Q: What surface does this minibinder cover on its target, a pilus assembly protein from Pseudomonas avellanae?

A: A largely nonpolar one. The binder's first helix lies against the target's N-terminus and a patch of aromatic and leucine side chains, while its second and third helices cover a stretch rich in proline, leucine and isoleucine. All structures and binding outcomes here are computed, and none has been measured.

Q: The target sequence is: SETAQSFNAAASEAVRRSVALSPTVTNYNTLLTRQAQSVVMSQLSWMPPALGFSASYTSVTYTAGVLTVTIQYPKTRLTQVLPLLTLPGIGEIPRLPTNLTAQASLQLVP

The starting binder, our first reference, is: DEDEDEEDEEEIIEVAFLLKKASKEKGDGKNNRKKVVKIIEKIIRIIRKKIYKKWGDKSDDEKEEIKKKFKKWKKKVYKKILKIFLEDN

A model of the two together, with the target as the first chain:
């Protein structure tokens, strides 16, 4: 799907650009997070305001030499545009996960 | 590519984000409205197909309630999406 690919591409780009930031810099996690959020926002700038993407939907972890950028777009943001339908005997349609999630990872240190 | 298997929840999400294309095509308001309506109709068609897949198992009372809720939901979808996209243009 185009949307899932867009989120994945944004996360991948954020990971790729983060390679340039040294893990030894002061406030590495904060700087890394701000950079990743900025990259993702730029990559997803095509989104209409009603489906607005917040910087807070992007998070970063750096664990055991692996850098991971995660995008979590809450379904509550989507349902502000597309009302959910709950039907007897069927349940909620569409059945959405709590977040639309995309991730990208890169090993920085072997 | 496009077949019945693409009616899952990911397909619905993808169609909702197609509204982005309508809002980025700044131009004649009439054309934007027609494009948005077309997207709304696609969303409605996807939901109807999902309901239909589970229709046979439902009691008459459940079917009546489903019809009522689906009709109300369609009105909400048109109202919300047209308002959002016409105001953004």
């Amino acid at each position: 799907s185009e949307t899932a690919q867009s989120f994945n591409a944004a996360a991948s780009e954020a990971v790729r650009r983060s390679v340039a930031l040294s893990p030894t810099v002061t406030n590495y996690n904060t700087l890394l997070t701000r950079q990743a959020q900025s990259v993702v926002m730029s990559q997803l700038s095509w989104m209409p305001p009603a489906l607005g993407f917040s910087a807070s939907y992007t998070s970063v972890t750096y664990t055991a030499g692996v850098l991971t950028v995660t995008i979590q777009y809450p379904k509550t943001r989507l349902t502000q545009v597309l009302p959910l339908l709950t039907l007897p005997g069927i349940g909620e349609i569409p059945r959405l996960p709590t977040n639309l999630t995309a991730q990208a990872s890169l090993q920085l240190v072997p | 590519d496009e077949d019945e298997d693409e009616e899952d929840e990911e397909e619905i999400i993808e169609v909702a984000f197609l509204l982005k294309k309508a809002s980025k095509e700044k131009g004649d308001g009439k054309n934007n409205r027609k494009k948005v309506v077309k997207i709304i109709e696609k969303i409605i068609r996807i939901i109807r197909k999902k309901i239909y897949k589970k229709w046979g198992d439902k009691s008459d009372d459940e079917k009546e309630e489903i019809k009522k809720k689906f009709k109300k939901w369609k009105k909400k979808v048109y109202k919300k999406i047209l308002k959002i996209f016409l105001e953004d243009n």

The binder's Asp1 sits at the chain's tip, with no lasting target contact. Is changing Asp1 to Asn predicted to compromise recognition?

A: No, predicted recognition is unaffected. Asn1 also stays clear of the target, so the charge here probably matters little. The reference stays.

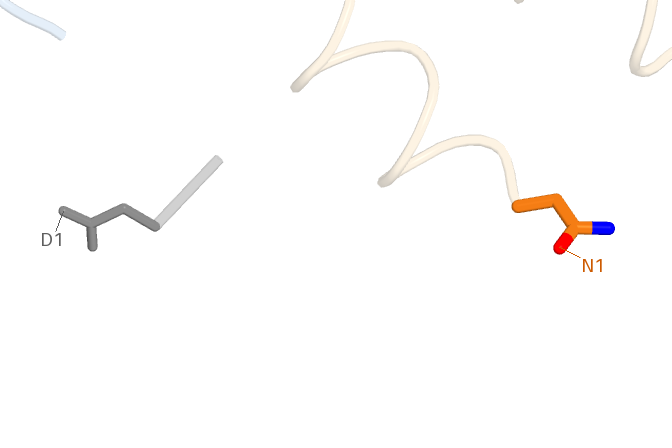
Asp1 to Asn, with no target residue near enough to draw; close-ups show old side chains in gray, new ones in orange and target residues in blue. Only one of the repeated predictions is pictured each time, with dashes for its possible hydrogen bonds; a bond that most other predictions lack is treated as absent in the text.

Q: In the first helix, Glu6 makes no stable contact, while Glu14 hydrogen-bonds to the target's Ser1, Thr3 and Glu2 backbone, close to Glu2's negative charge. Up, down or flat after Glu6 to Arg with Glu14 to Asp?

A: Up, by prediction, and this becomes the reference. Arg6 finds no lasting partner. Asp14 keeps the hydrogen bonds without the close approach of like charges. Less repulsion may explain the gain, but neither change can be credited alone.

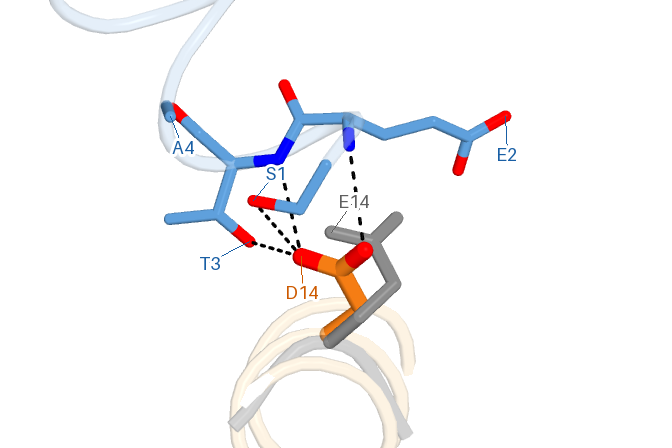
Glu14 to Asp, beside the target's Ser1, Glu2, Thr3 and Ala4.

Q: Phe17, further along that helix, rests against the target's Thr3, Phe7, Met47, Leu51, Tyr73 and Leu100. Say whether Phe17 to Trp raises predicted binding.

A: It doesn't; modelled binding is flat. Trp17 meets the target's Glu2, Thr3, Ser6 and Trp46 instead, hydrogen-bonding to Ser6 and the Glu2 backbone. New polar contacts may offset the lost nonpolar ones. Phe17 stays.

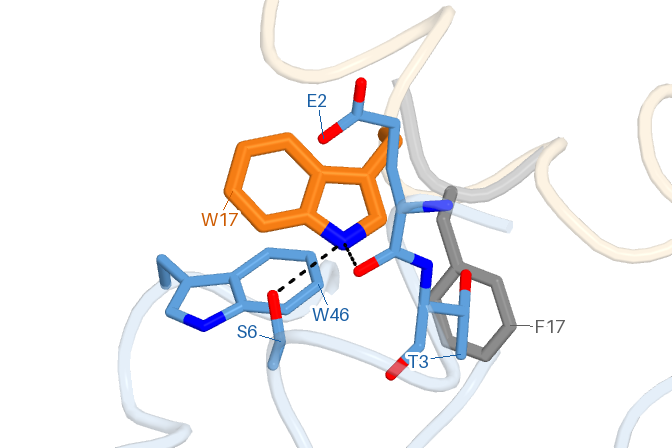
Phe17 to Trp, with the target's Glu2, Thr3, Ser6 and Trp46.

Q: Glu9 in the first helix hydrogen-bonds to the backbone of the target's Arg95, and Lys50 in the second leans on the target's Ile93. Evaluate Glu9 to Asp with Lys50 to Met.

A: There is no discernible effect on predicted affinity. Asp9 retains the bond and adds the target's Pro94, while Met50 still meets Ile93. Both seem to do much the same jobs as before, and neither is kept.

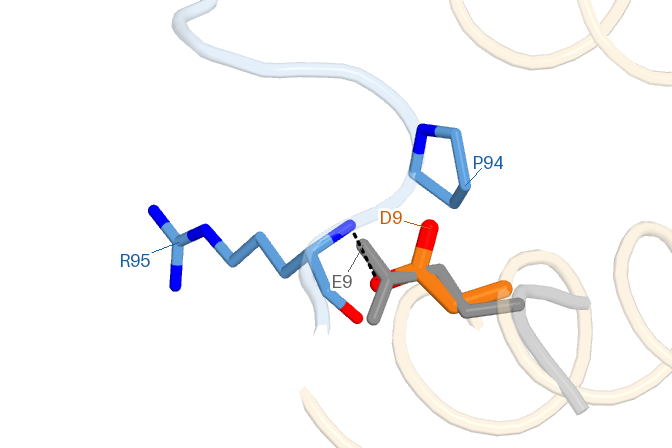
Glu9 to Asp, next to the target's Pro94 and Arg95.

Q: Lys58, in a binder loop, touches the target's Gly89 and Ile90 and hydrogen-bonds to the Gly89 backbone. What is the expected outcome of Lys58 to Leu?

A: Probably unchanged binding. Leu58 touches only Gly89 and cannot make the bond, which suggests that bond is dispensable or offset by small gains nearby. The reference stands.

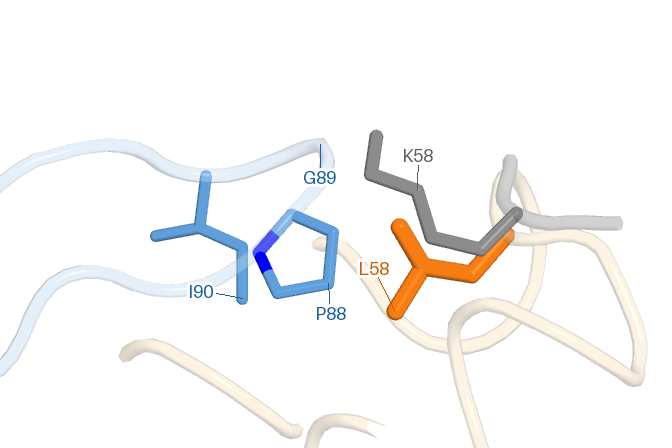
Lys58 to Leu, by the target's Pro88, Gly89 and Ile90.

Q: Back to the binder's Glu9, which lies against the target's Arg95 and bonds to its backbone. Does Glu9 to Phe compromise recognition in the model?

A: No, predicted recognition improves, making this the reference. Phe9 gives up Arg95 and settles among the target's Tyr73, Lys75, Leu78, Leu96, Pro97, Asn99 and Leu100. The binder's Ile12 and Ile13 lose some contacts, but the ring likely buries a mostly nonpolar patch that suits neither Glu nor Asp.

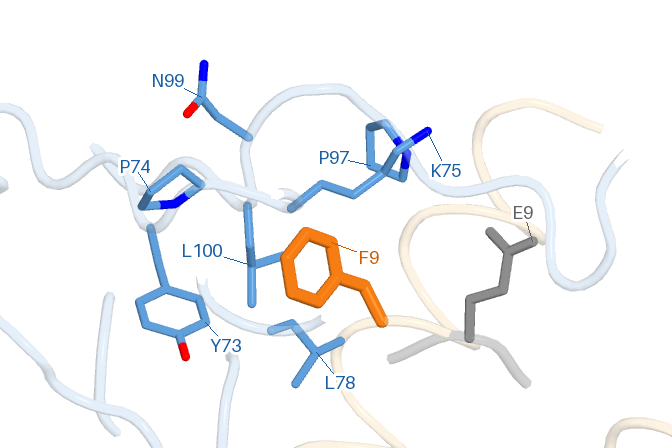
Glu9 to Phe, among target residues including Tyr73, Lys75, Leu78, Pro97 and Leu100.

Q: Lys20 in the first helix and Lys80 in the third hydrogen-bond to the target's backbone at Trp46 and Gln80, and touch its Pro48 and Pro83, respectively. Up, down or flat after Lys20 to Glu with Lys80 to Leu?

A: Flat, as computed. Both bonds go, but the proline contacts persist and Leu80 adds the target's Val81. Neither bond appears essential. The lysines stay.

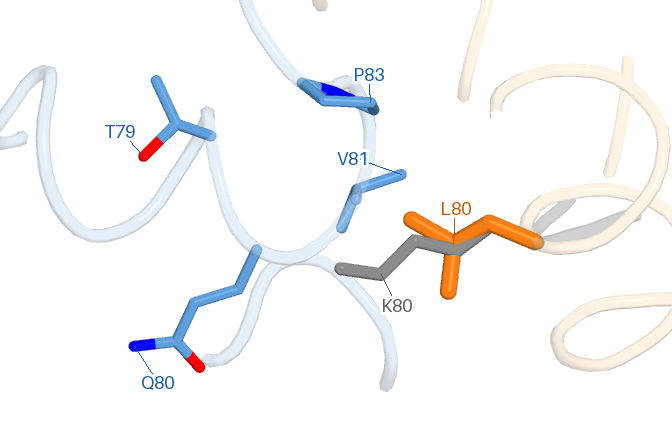
Lys80 to Leu, near the target's Gln80, Val81 and Pro83.

Q: Asp8 in the first helix only grazes the target's Pro94 and Leu96. Say whether Asp8 to Ser raises predicted binding.

A: It doesn't; the prediction is level. Ser8 just brushes those residues and the target's Arg95, probably too lightly to matter. It is not carried forward.

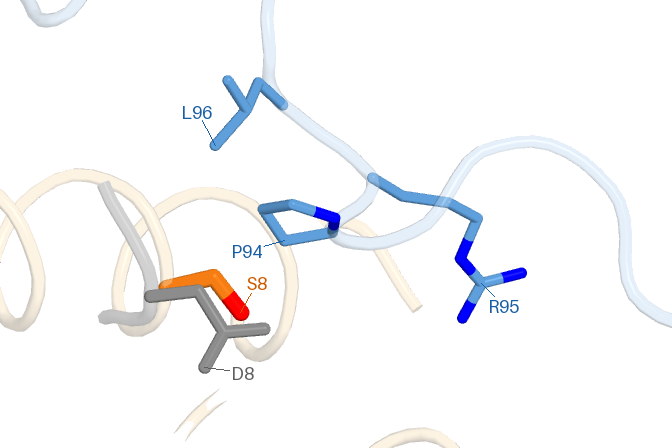
Asp8 to Ser, with the target's Pro94, Arg95 and Leu96.

Q: The binder's Asp1 now skims the target's Arg95, and Phe85 in the third helix rests on the target's Ala50. Evaluate Asp1 to Lys with Phe85 to Gln.

A: Predicted affinity decreases sharply, so the reference holds. Neither new residue keeps a stable contact. Losing the ring's nonpolar contact is the likelier cause, since position 1 tolerated Asn, but this pair cannot settle that.

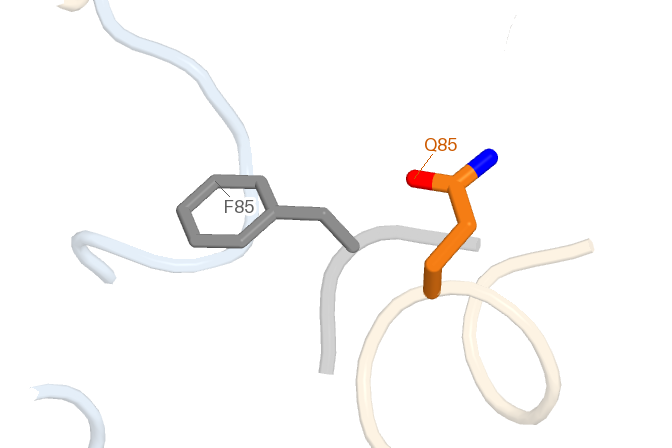
Phe85 to Gln, with no target residue near enough to draw.

Q: The binder's Lys50 now lies along the target's Ile93 and Pro94. What is the expected outcome of Lys50 to Gln?

A: Probably improved binding, and this is the new reference. Gln50 keeps both contacts and hydrogen-bonds to the backbone of the target's Arg95. That bond may matter more than shedding a positive charge near an arginine: Met was also uncharged and brought no gain, though it came paired with another change.

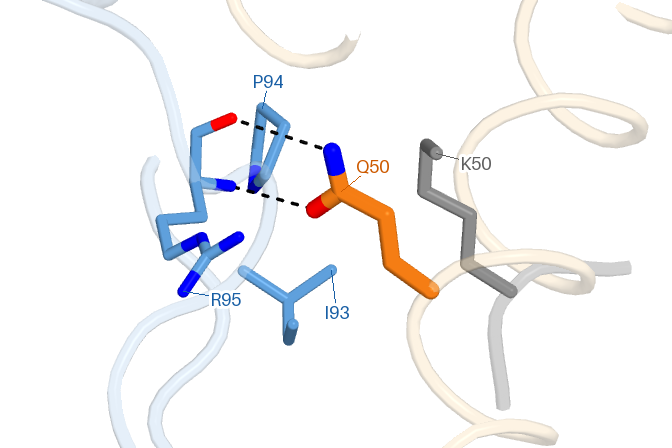
Lys50 to Gln, against the target's Ile93, Pro94 and Arg95.

Q: Trp73 in the binder's third helix touches the target's Pro83 and Leu85 and hydrogen-bonds to the Pro83 backbone. Is Trp73 to Tyr predicted to compromise recognition?

A: No, modelled recognition improves, and the change joins the reference. The binder's Tyr73 has the same partners and still bonds to that backbone, so its contacts don't explain the gain. A smaller ring may simply fit more easily.

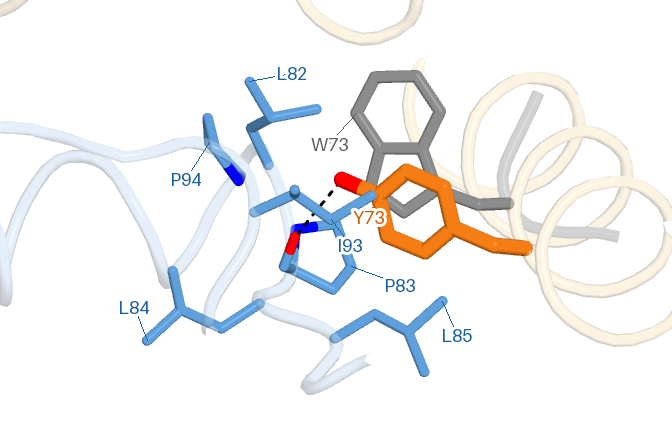
Trp73 to Tyr, with target residues including Pro83, Leu84 and Leu85.

Q: In this reference, the binder's Phe85 sits against the target's Pro48. Up, down or flat after Phe85 to Glu?

A: Far down, in the prediction, so Phe85 stays. Glu85 has no lasting contact, and the binder's Ile13 loses the target's Leu51. This time position 85 changes alone. Together with the Gln variant, it suggests that this nonpolar spot needs a hydrophobic partner.

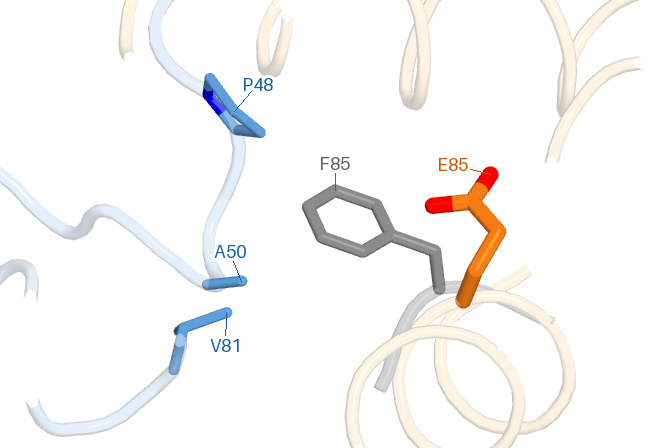
Phe85 to Glu, near the target's Pro48, Ala50 and Val81.

Q: Ile47 in the second helix nestles against the target's Ile93 and Pro94. Say whether Ile47 to Lys raises predicted binding.

A: It doesn't; it lowers predicted binding greatly, and Ile47 is retained. Lys47 reaches the same residues, but probably pays for placing a charge in nonpolar surroundings. The binder's Ile66 and Phe70 also lose their contacts with the target's Ile90 and Ile93.

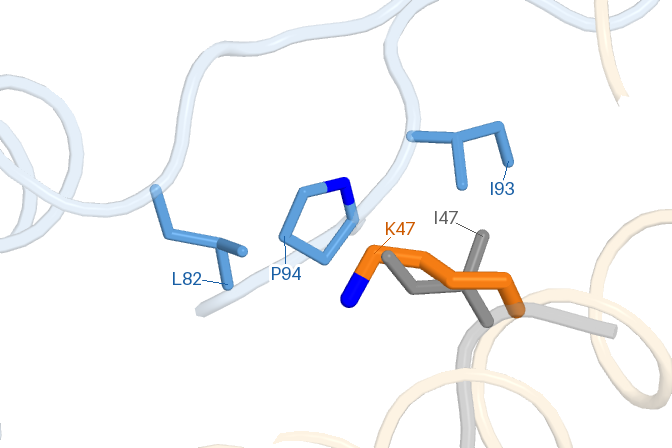
Ile47 to Lys, beside the target's Leu82, Ile93 and Pro94.

Q: The binder's Tyr73 touches the target's Pro83 and Leu85 and bonds to the Pro83 backbone. Evaluate Tyr73 to His.

A: Computed affinity shows no discernible change. His73 preserves those interactions and adds the target's Leu84. A ring smaller than Trp that can donate a hydrogen bond seems sufficient. Tyr remains in the reference.

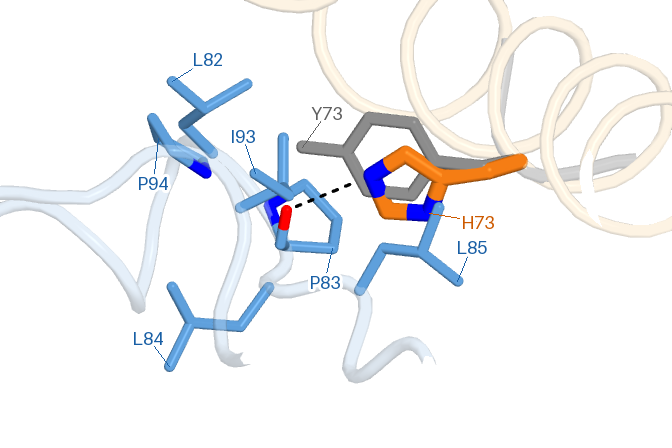
Tyr73 to His, with target residues including Pro83, Leu84 and Leu85.

Q: The binder's Lys58 still bonds to the target's Gly89 backbone and touches Ile90, while Glu65 in the third helix meets the target's Pro88. What is the expected outcome of Lys58 to Glu with Glu65 to Asp?

A: Probably unchanged binding. Glu58 makes only glancing contact with that turn of the target, and Asp65 makes no stable contact. As Leu58 suggested, this edge seems to contribute little. Neither change is adopted.

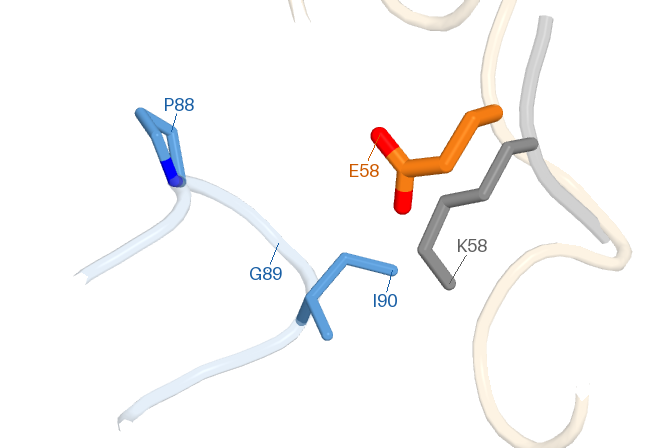
Lys58 to Glu, by the target's Pro88, Gly89 and Ile90.

Q: Ile51 in the second helix touches the target's Leu87 and Ile93. The binder's Lys80 touches the target's Val81 and Pro83 and bonds to its Gln80 backbone. Do Ile51 to Val and Lys80 to Thr compromise recognition in the model?

A: No, predicted recognition is unaffected. Val51 keeps only Ile93 and Thr80 only Pro83, so the lost contacts appear secondary. The reference is unchanged.

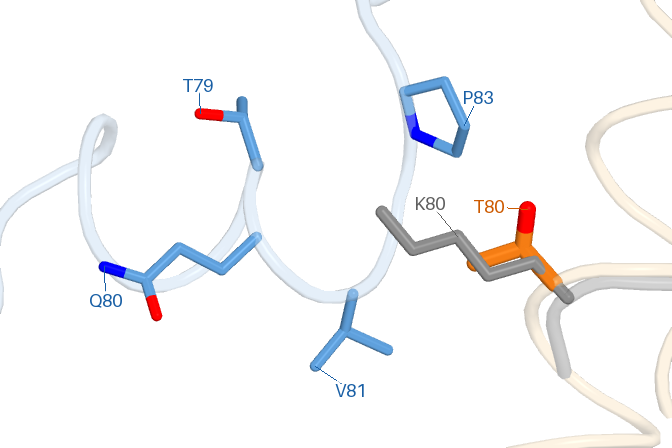
Lys80 to Thr, near the target's Gln80, Val81 and Pro83.

Q: Lys53 in the second helix makes only faint contact with the target's Arg95. Up, down or flat after Lys53 to Asp?

A: Down, by prediction, so Lys53 stays. Asp53 forms no stable contact, despite its charge being opposite to the arginine's. The contacts don't explain the drop, though Asp is a poor helix former and might unsettle the binder.

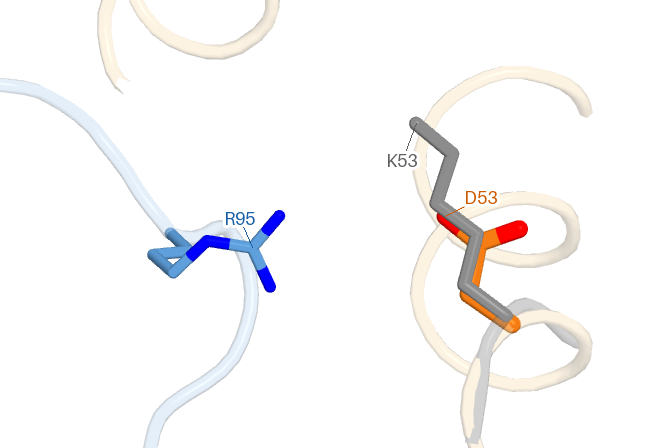
Lys53 to Asp, with the target's Arg95.

Q: Which design comes out best overall?

A: The one carrying Glu6 to Arg, Glu9 to Phe, Glu14 to Asp, Lys50 to Gln and Trp73 to Tyr. It is predicted to bind far better than the starting binder, with a confidently modelled interface.

Its sequence is: DEDEDREDFEEIIDVAFLLKKASKEKGDGKNNRKKVVKIIEKIIRIIRKQIYKKWGDKSDDEKEEIKKKFKKYKKKVYKKILKIFLEDN

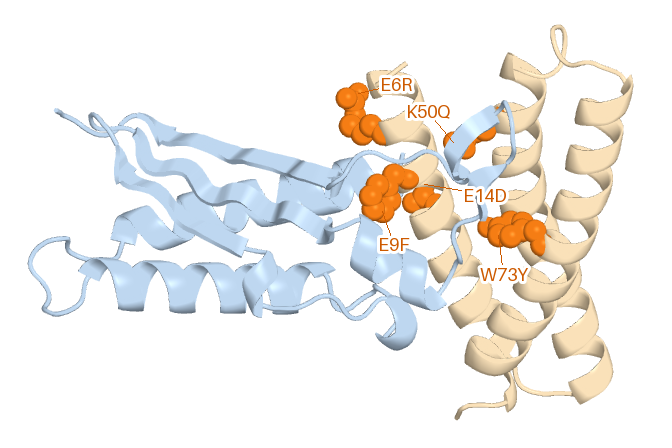
The final complex, with the target pale blue, the binder pale orange and side chains that differ from the start as orange spheres.

Q: What does this target want from a binder?

A: The predictions favor nonpolar side chains at three binder positions: Phe9 in the patch around the target's Tyr73, Leu78 and Leu100, Ile47 against its Ile93 and Pro94, and Phe85 by its Pro48.

Around these, they favor side chains that hydrogen-bond to the target's backbone: Gln50 to Arg95, and Tyr or His at binder position 73 to Pro83. Asp14 at the target's N-terminus is favored too, though only shown together with Arg6.

Binder positions 8, 20, 58, 65 and 80 look tolerant of the changes tried. The predictions argue against a polar or charged residue at binder position 85, Lys at 47 and Asp at 53.